Designing an antibody against a DUF7480 domain-containing protein

How does an antibody grip a surface where aromatic rings, polar side chains, exposed backbone and charges of both signs lie side by side? That is the problem posed by this patch of strands and loops on a DUF7480 domain-containing protein from Enterobacterales.

Our target: MRPDETAYVSKKGEKICFTIPEAEDYQPVYIAINPRGRPPGEQTFTQYPPLRVDNGWLCIPPSFYPFPDSSSVPFIVETILHSSATNKPARTFVAGVGLSNGRVYAVPLTNKEITR

Our starting antibody Fv: VH: QVQLVQSGAEVKKPGASVKVSCKASGYTFTYYVIHWVRQAPGQGLEWMGTIITLSGFTNYAQKFQGRVSMTRDTSTSTVYMELSSLRYEDTAVYYCARNLPGKRKAGPGNGGNDLGYWGQGTLVTVSS VL: QSVLTQPASVSGSPGQSITISCTGTSSVVGRRFVVSWYQQHPGKAPKLMIYEDSKRPSGVSSRFSGSKSGNTASLTISGLQAEDEADYYCFSLTDNLVSVFGGGTKLTVL

Co-folded model of the target and the binder:
Amino acid sequence: MRPDETAYVSKKGEKICFTIPEAEDYQPVYIAINPRGRPPGEQTFTQYPPLRVDNGWLCIPPSFYPFPDSSSVPFIVETILHSSATNKPARTFVAGVGLSNGRVYAVPLTNKEITR
Amino acid sequence: QVQLVQSGAEVKKPGASVKVSCKASGYTFTYYVIHWVRQAPGQGLEWMGTIITLSGFTNYAQKFQGRVSMTRDTSTSTVYMELSSLRYEDTAVYYCARNLPGKRKAGPGNGGNDLGYWGQGTLVTVSS
Amino acid sequence: QSVLTQPASVSGSPGQSITISCTGTSSVVGRRFVVSWYQQHPGKAPKLMIYEDSKRPSGVSSRFSGSKSGNTASLTISGLQAEDEADYYCFSLTDNLVSVFGGGTKLTVL
């Protein structure tokens, strides 16, 4: 079992963006964005999202997911990326996103959020 | 309003290649993905691959890895599926399909595998 | 890696209910199995009947319902009618992040 990688989060204009180190040709094929504590039966995810990694950043525009300006709980963002090369493994990134008055900051993750 | 119009039927010899086009209209092309699905006569549906039109990233069924290439041209809102080294068993109707809009305000948001809009199909016949 | 398993055929009489099963593994390690269902009449393109396990697109009769328990999804058709006679396919993402159709189920209305 591979441990999940963590990503640094930043706000770029209206987008919330995550660093993907050594991204190469990896692109997202799965993303889950849920507030921490959302019941499992209510959690959502997207397969084959219309997102891409550009210059080492995976950016989420409001048209894909409109994060609130403030939230009392962090949002947990998990993404799985694939390379087009068949011999490269999938990569999983997870990030905790805090939101306060339009600002974004990293939030510590639990062990369960970092591993499967 | 959403339309996927595919290129016409093809007859090919074994060993040749075929390139089928799928022109999209009635929506923002890069907000959705396109799947390619084929069906041989009397057989079930077979997923071939998916292209994420925004990034150009493709994911193919293992069976077709090495023989299939999916591309898109965002300026014409068109996706292409090319299958090479054709065999008799590649005779099939080839469909392009787009996912449903997401429940959130914009873009697909959900699923990616909820193929709500289908092209009319393109018959490719491989014969001597 | 996982194949979606459907029965090859099912049958029922007009007015009855039938259920078609679709069994697979988790679509991604630690991820949720999510299924869509397609109806296909001979010579026609498939039609989406159920998405996200249990949701109906606009224009699909409420006689069609979907459910899921564990790694088995079910399509239930109540009040069977002659026009329901068709092939039905489930579709989902596998553990390798590729999509796959089940083998299909021929529904016969007797």

Residues are numbered sequentially along each chain, not by an antibody scheme. Every structure and binding outcome here is computed rather than measured.

1. We check light-chain Arg31Gly/Leu97Val in silico, and it looks like a downgrade. In CDR-L1, glycine gives up the salt bridge to target Glu78. In CDR-L3, valine keeps the backbone hydrogen bond to target Tyr48 but trades packing against His82 for Tyr48. Either loss could matter, and the starting design remains the incumbent.

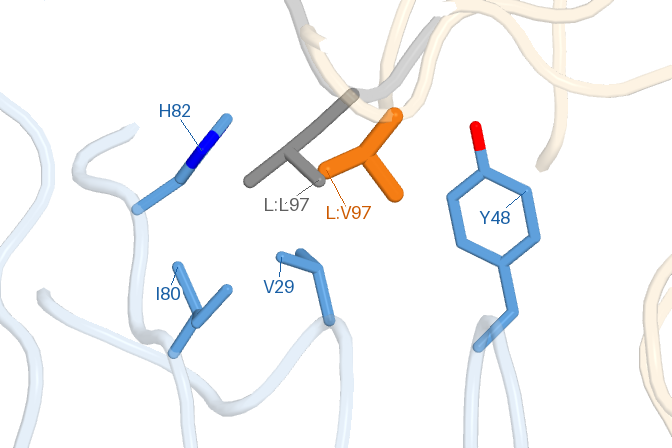
Light-chain Leu97Val, old side chain gray and new orange, beside target Val29, Tyr48, Ile80 and His82 in blue. These views use one predicted model apiece and draw its polar contacts as dashes; some don't hold up in repeat predictions, and the text doesn't count them.

2. The candidate carrying heavy-chain Leu54Tyr/Asn113His is predicted to underperform the incumbent. Leu54, in CDR-H2, rests against target Leu51 and Arg52, while Asn113, in CDR-H3, only grazes Gln47 and Tyr48. The new complex cannot be placed reliably, so contacts cannot tell us why it suffers.

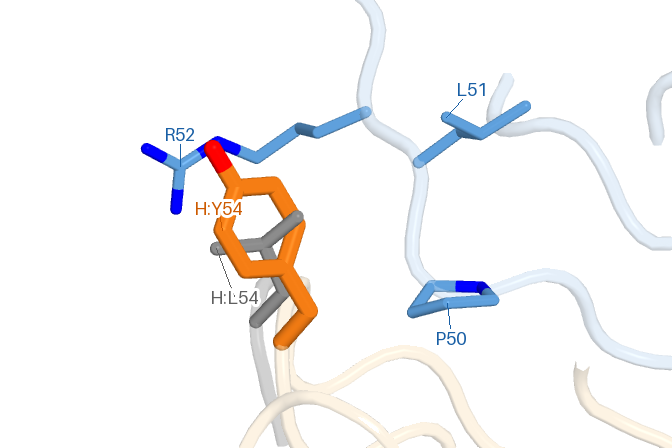
Heavy-chain Leu54Tyr with target Pro50, Leu51 and Arg52.

3. Relative to the incumbent, heavy-chain Leu54Arg with light-chain Val29Glu makes the predicted interaction weaker. Light-chain Val29 has no stable contact to lose. An arginine at heavy-chain 54 might repel target Arg52, but with the new pose uncertain, that remains a guess.

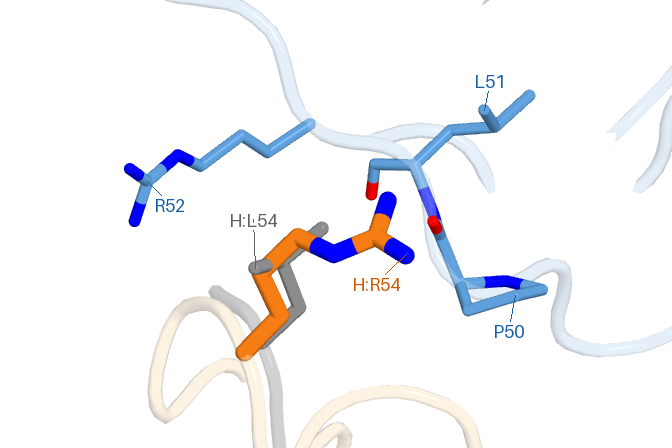
Heavy-chain Leu54Arg, laid onto the earlier pose, with target Pro50, Leu51 and Arg52.

4. Per the model, heavy-chain Pro108Phe/Asn110His probably lowers affinity. These CDR-H3 positions start with little contact. Both new rings meet target Thr44 and Phe45, and the phenylalanine also reaches Tyr65. Elsewhere, though, contacts with target Gln27, Arg52 and His82 are lost, suggesting that the added bulk disturbs the wider fit.

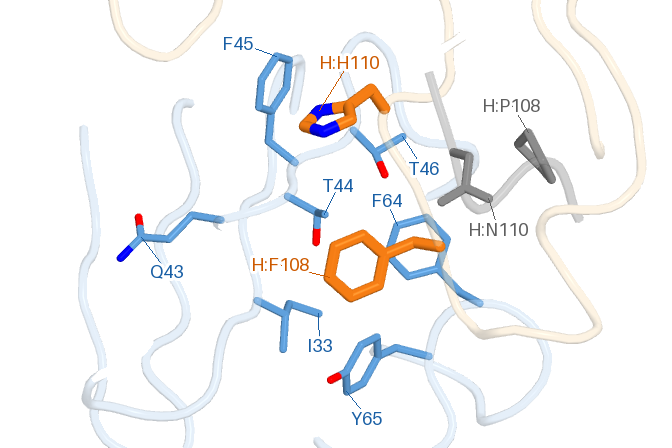
Heavy-chain Pro108Phe/Asn110His near target Thr44, Phe45 and Tyr65, with the old binder laid onto the new pose.

5. Heavy-chain Phe57Leu, within CDR-H2, favors binding in the model and gives us a new incumbent. Leucine touches the same target residues as the ring: Gln27, Val29, His82 and Ser83. Meanwhile, light-chain Leu97 shifts from target Val29 and His82 to Tyr30. Perhaps the smaller side chain lets the neighboring loops settle better.

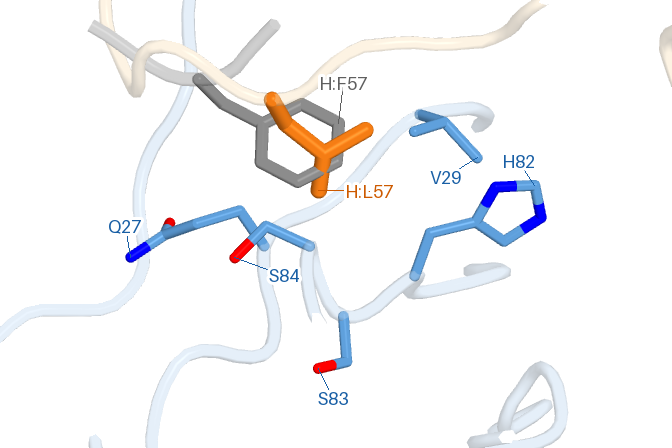
Heavy-chain Phe57Leu among target Gln27, Val29, His82, Ser83 and Ser84.

6. Tested in silico, heavy-chain Ser55Thr/Gly111Gln looks like an upgrade, and we keep both. Threonine preserves the contact with target Gln27. Glutamine, in CDR-H3, retains a backbone-to-backbone hydrogen bond with target Gln47, adds another with Phe45 and leans on Thr46. That closer pairing may help, although neither substitution is tested alone.

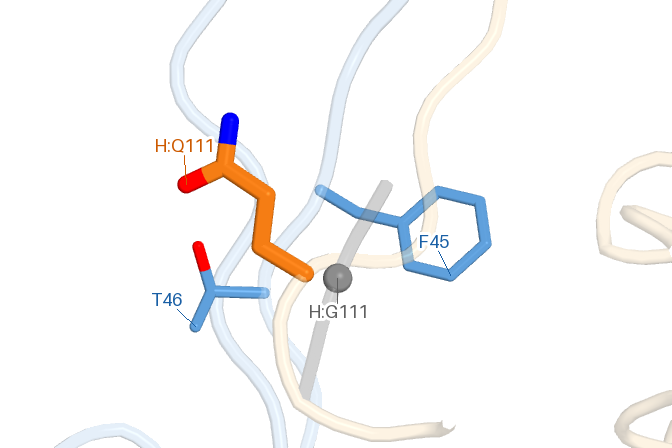
Heavy-chain Gly111Gln with target Phe45 and Thr46.

7. With heavy-chain Gly107Pro/Pro108Leu and light-chain Arg32Ala, the candidate falls behind the incumbent in predicted binding. Heavy-chain Pro107 stays peripheral, while Leu108 gains packing against target Phe64 and Tyr65. But light-chain Arg32 by now hydrogen-bonds to target Tyr30 and forms a salt bridge with Glu78. Alanine can do neither, which plausibly outweighs the gain.

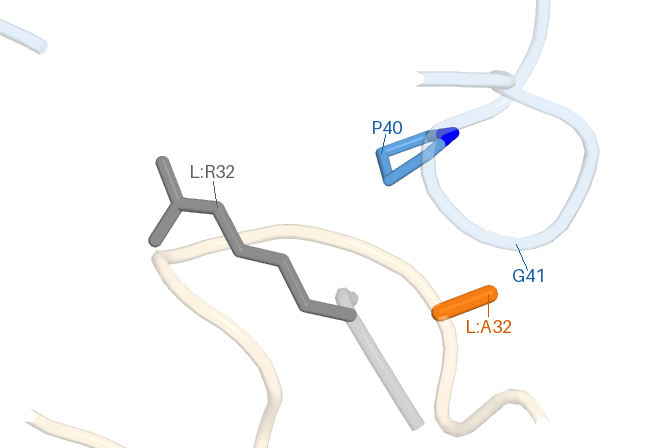
Light-chain Arg32Ala near target Pro40 and Gly41, with the old binder laid onto the new pose.

8. Compared with the incumbent, heavy-chain Tyr31Phe with light-chain Leu93Asp/Ser99Val weakens the modelled interaction. Heavy-chain 31 and light-chain 99 only skim the target, before and after. Leu93, in CDR-L3, covers target Phe45 and Gln47, whereas aspartate keeps only Gln47. Replacing a hydrophobic contact with a charge is a likely cost.

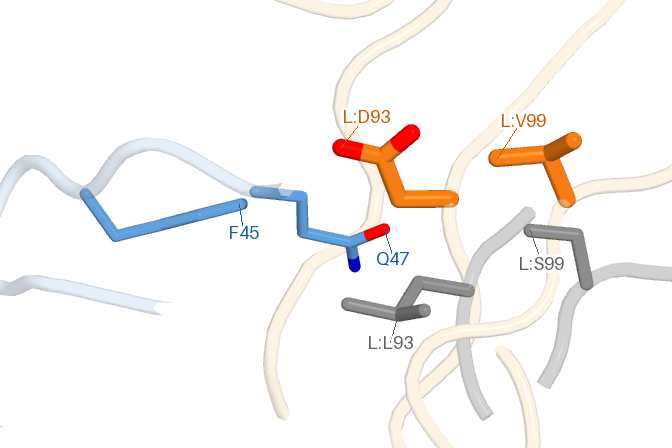
Light-chain Leu93Asp/Ser99Val with target Phe45 and Gln47.

9. The model says heavy-chain Val33Ser with light-chain Ser99Leu probably boosts affinity, so this becomes the incumbent. In CDR-H1, valine's packing against target Tyr48 gives way to a serine hydrogen bond with that residue's backbone. Light-chain Leu99 just brushes target Gln47 and Tyr48. Light-chain Leu97 regains its backbone bond to Tyr48, while heavy-chain Gln111 loses its backbone pairing. Better polar anchoring of Tyr48 may explain the net gain.

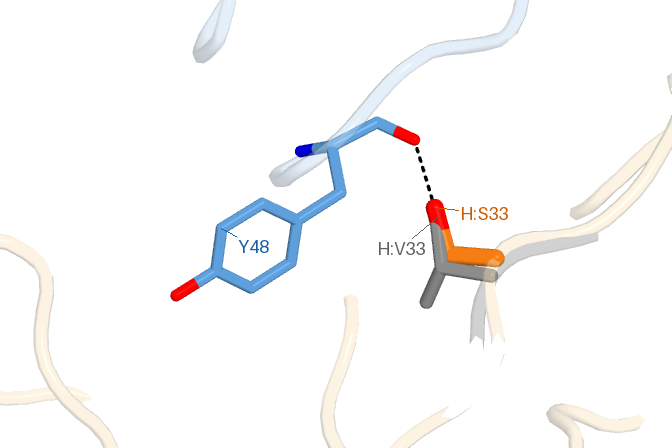
Heavy-chain Val33Ser with target Tyr48.

10. Heavy-chain Ile52Met with light-chain Arg31His has a roughly neutral influence on predicted binding, and the incumbent stays. Methionine, in CDR-H2, covers target Val29 and Tyr48 as isoleucine does. Histidine exchanges the salt bridge to target Glu78 for a hydrogen bond to Tyr30, so this bridge appears replaceable by another polar contact.

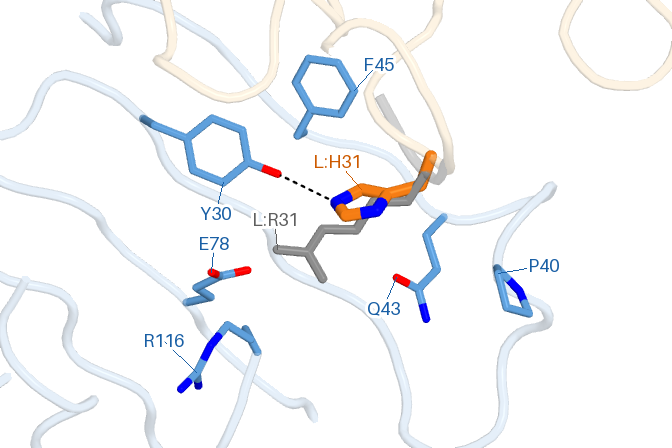
Light-chain Arg31His with target residues including Tyr30, Glu78 and Arg116.

11. We check heavy-chain Pro108Ala/Asp114Gly with light-chain Val98Thr in silico, and it looks like an improvement; all are carried forward. Pro108 lies against target Pro50, whereas alanine merely grazes Ser63. Heavy-chain 114 has no lasting contact either way, and light-chain 98 stays at the fringe of target Tyr48. The contacts do not explain this gain.

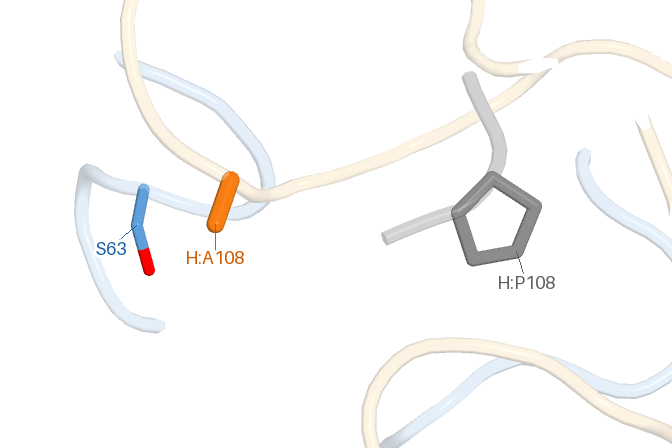
Heavy-chain Pro108Ala near target Ser63, with the old binder laid onto the new pose.

12. The candidate carrying light-chain Arg32Phe is expected to bind less well than the incumbent. Phenylalanine still lies against target Tyr30, but the salt bridge to Glu78 is gone. Because this substitution comes alone, we have good reason to infer that packing cannot stand in for the charge here.

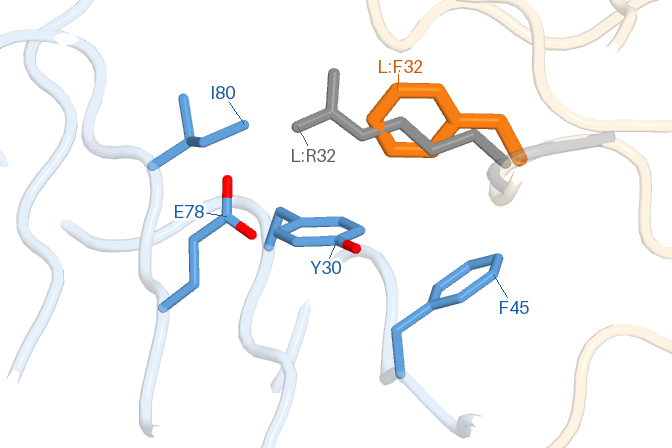
Light-chain Arg32Phe with target Tyr30, Phe45, Glu78 and Ile80.

13. Relative to the incumbent, heavy-chain Leu54Ile/Gly109Tyr with light-chain Arg32Thr makes the computed interaction far weaker. Isoleucine loses target Leu51 but gains a backbone hydrogen bond to Arg52. Heavy-chain 109, previously marginal, gains one to target Thr46. Threonine gives up both target Tyr30 and Glu78. This fits the earlier Arg32 losses, though any of these substitutions may contribute.

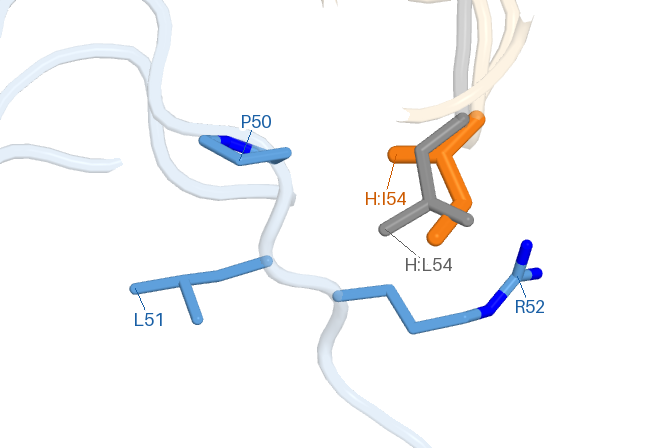
Heavy-chain Leu54Ile with target Pro50, Leu51 and Arg52.

14. According to the model, heavy-chain Thr55His probably reduces affinity. Histidine keeps threonine's contacts with target Gln27 and Arg52 and adds a hydrogen bond to the Leu51 backbone. However, heavy-chain Leu57 trades target Val29 for His82, and heavy-chain Arg104 leaves Pro66. Accommodating the ring may cost more than the bond returns.

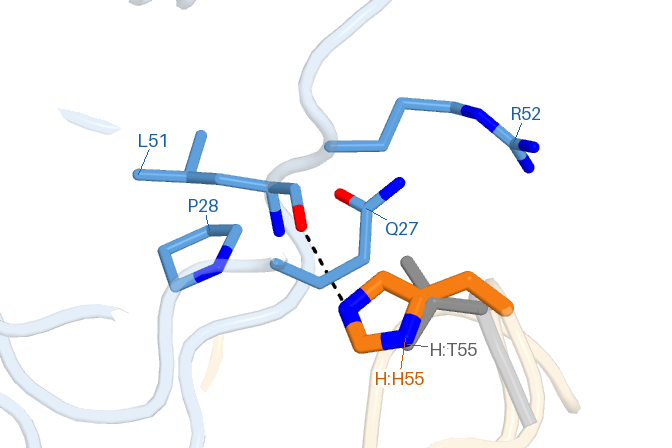
Heavy-chain Thr55His with target Gln27, Pro28, Leu51 and Arg52.

15. Heavy-chain Thr55Asn/Asn110Gly strongly disfavors binding in the model. Asparagine at 55 also bonds to the backbone of target Leu51, but loses Arg52, and heavy-chain Leu57 loses Ser84. Heavy-chain 110 remains marginal, although glycine could loosen CDR-H3. We cannot divide the cost between them.

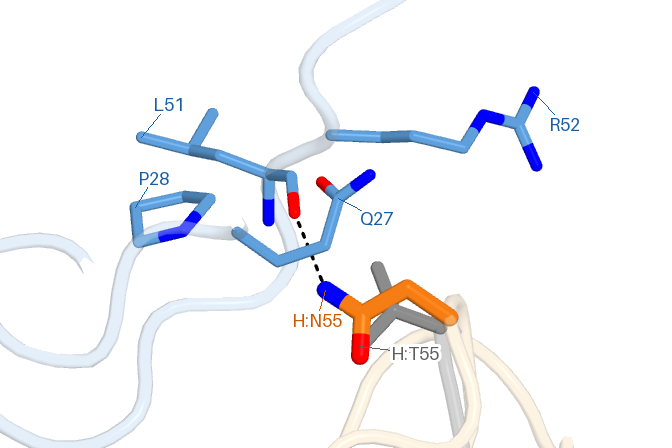
Heavy-chain Thr55Asn with target Gln27, Pro28, Leu51 and Arg52.

16. Run in silico, heavy-chain Leu100Pro/Lys105Glu/Asn110Pro looks like a wash, and the incumbent stays. In CDR-H3, positions 100 and 105 make no sustained contact before or after, while Pro110 settles against target Phe64. Heavy-chain Asn113 gains contacts as heavy-chain Arg104 and light-chain Leu93 lose some, so the changes may cancel.

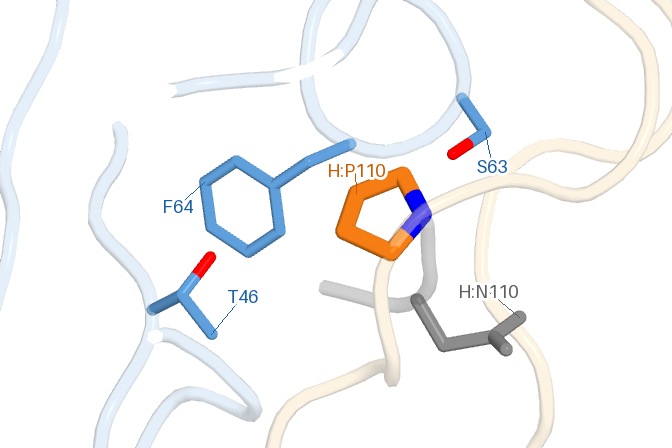
Heavy-chain Asn110Pro with target Thr46, Ser63 and Phe64.

Our best design is therefore candidate 11, predicted to bind far better than the start, with a confidently modelled interface. It carries heavy-chain Val33Ser/Ser55Thr/Phe57Leu/Pro108Ala/Gly111Gln/Asp114Gly and light-chain Val98Thr/Ser99Leu.

Its sequence: VH: QVQLVQSGAEVKKPGASVKVSCKASGYTFTYYSIHWVRQAPGQGLEWMGTIITLTGLTNYAQKFQGRVSMTRDTSTSTVYMELSSLRYEDTAVYYCARNLPGKRKAGAGNQGNGLGYWGQGTLVTVSS VL: QSVLTQPASVSGSPGQSITISCTGTSSVVGRRFVVSWYQQHPGKAPKLMIYEDSKRPSGVSSRFSGSKSGNTASLTISGLQAEDEADYYCFSLTDNLTLVFGGGTKLTVL

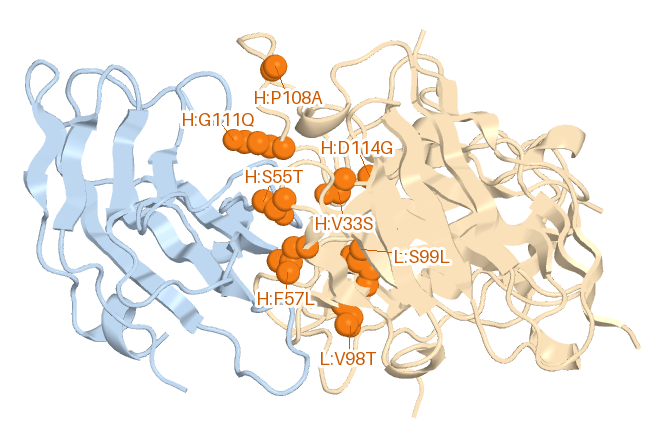
The whole final complex, target pale blue and binder pale orange, with side chains that differ from the start as orange spheres.

So what does this target want? The predictions favor enclosing target Tyr48, with packing from heavy-chain His35, Thr50 and Ile52 and light-chain Leu99, and hydrogen bonds from heavy-chain Ser33 and Asn59 and the backbone of light-chain Leu97. In CDR-H2, they favor moderately sized side chains: Leu54 against target Pro50 to Arg52, Thr55 against Gln27 and Arg52, and Leu57 against Gln27 and Val29.

On the light chain, they favor arginine at 32 facing target Glu78 and Tyr30, arginine or histidine at 31, and a hydrophobic residue at 93 beside target Phe45.

They argue against removing the charge of light-chain Arg32 or putting histidine at heavy-chain 55. Less certainly, because the substitutions come in groups, they disfavor replacing heavy-chain Leu54, asparagine at heavy-chain 55, bulk at heavy-chain 108 and an acid at light-chain 93. In these models, a new contact has to be weighed against whatever it displaces.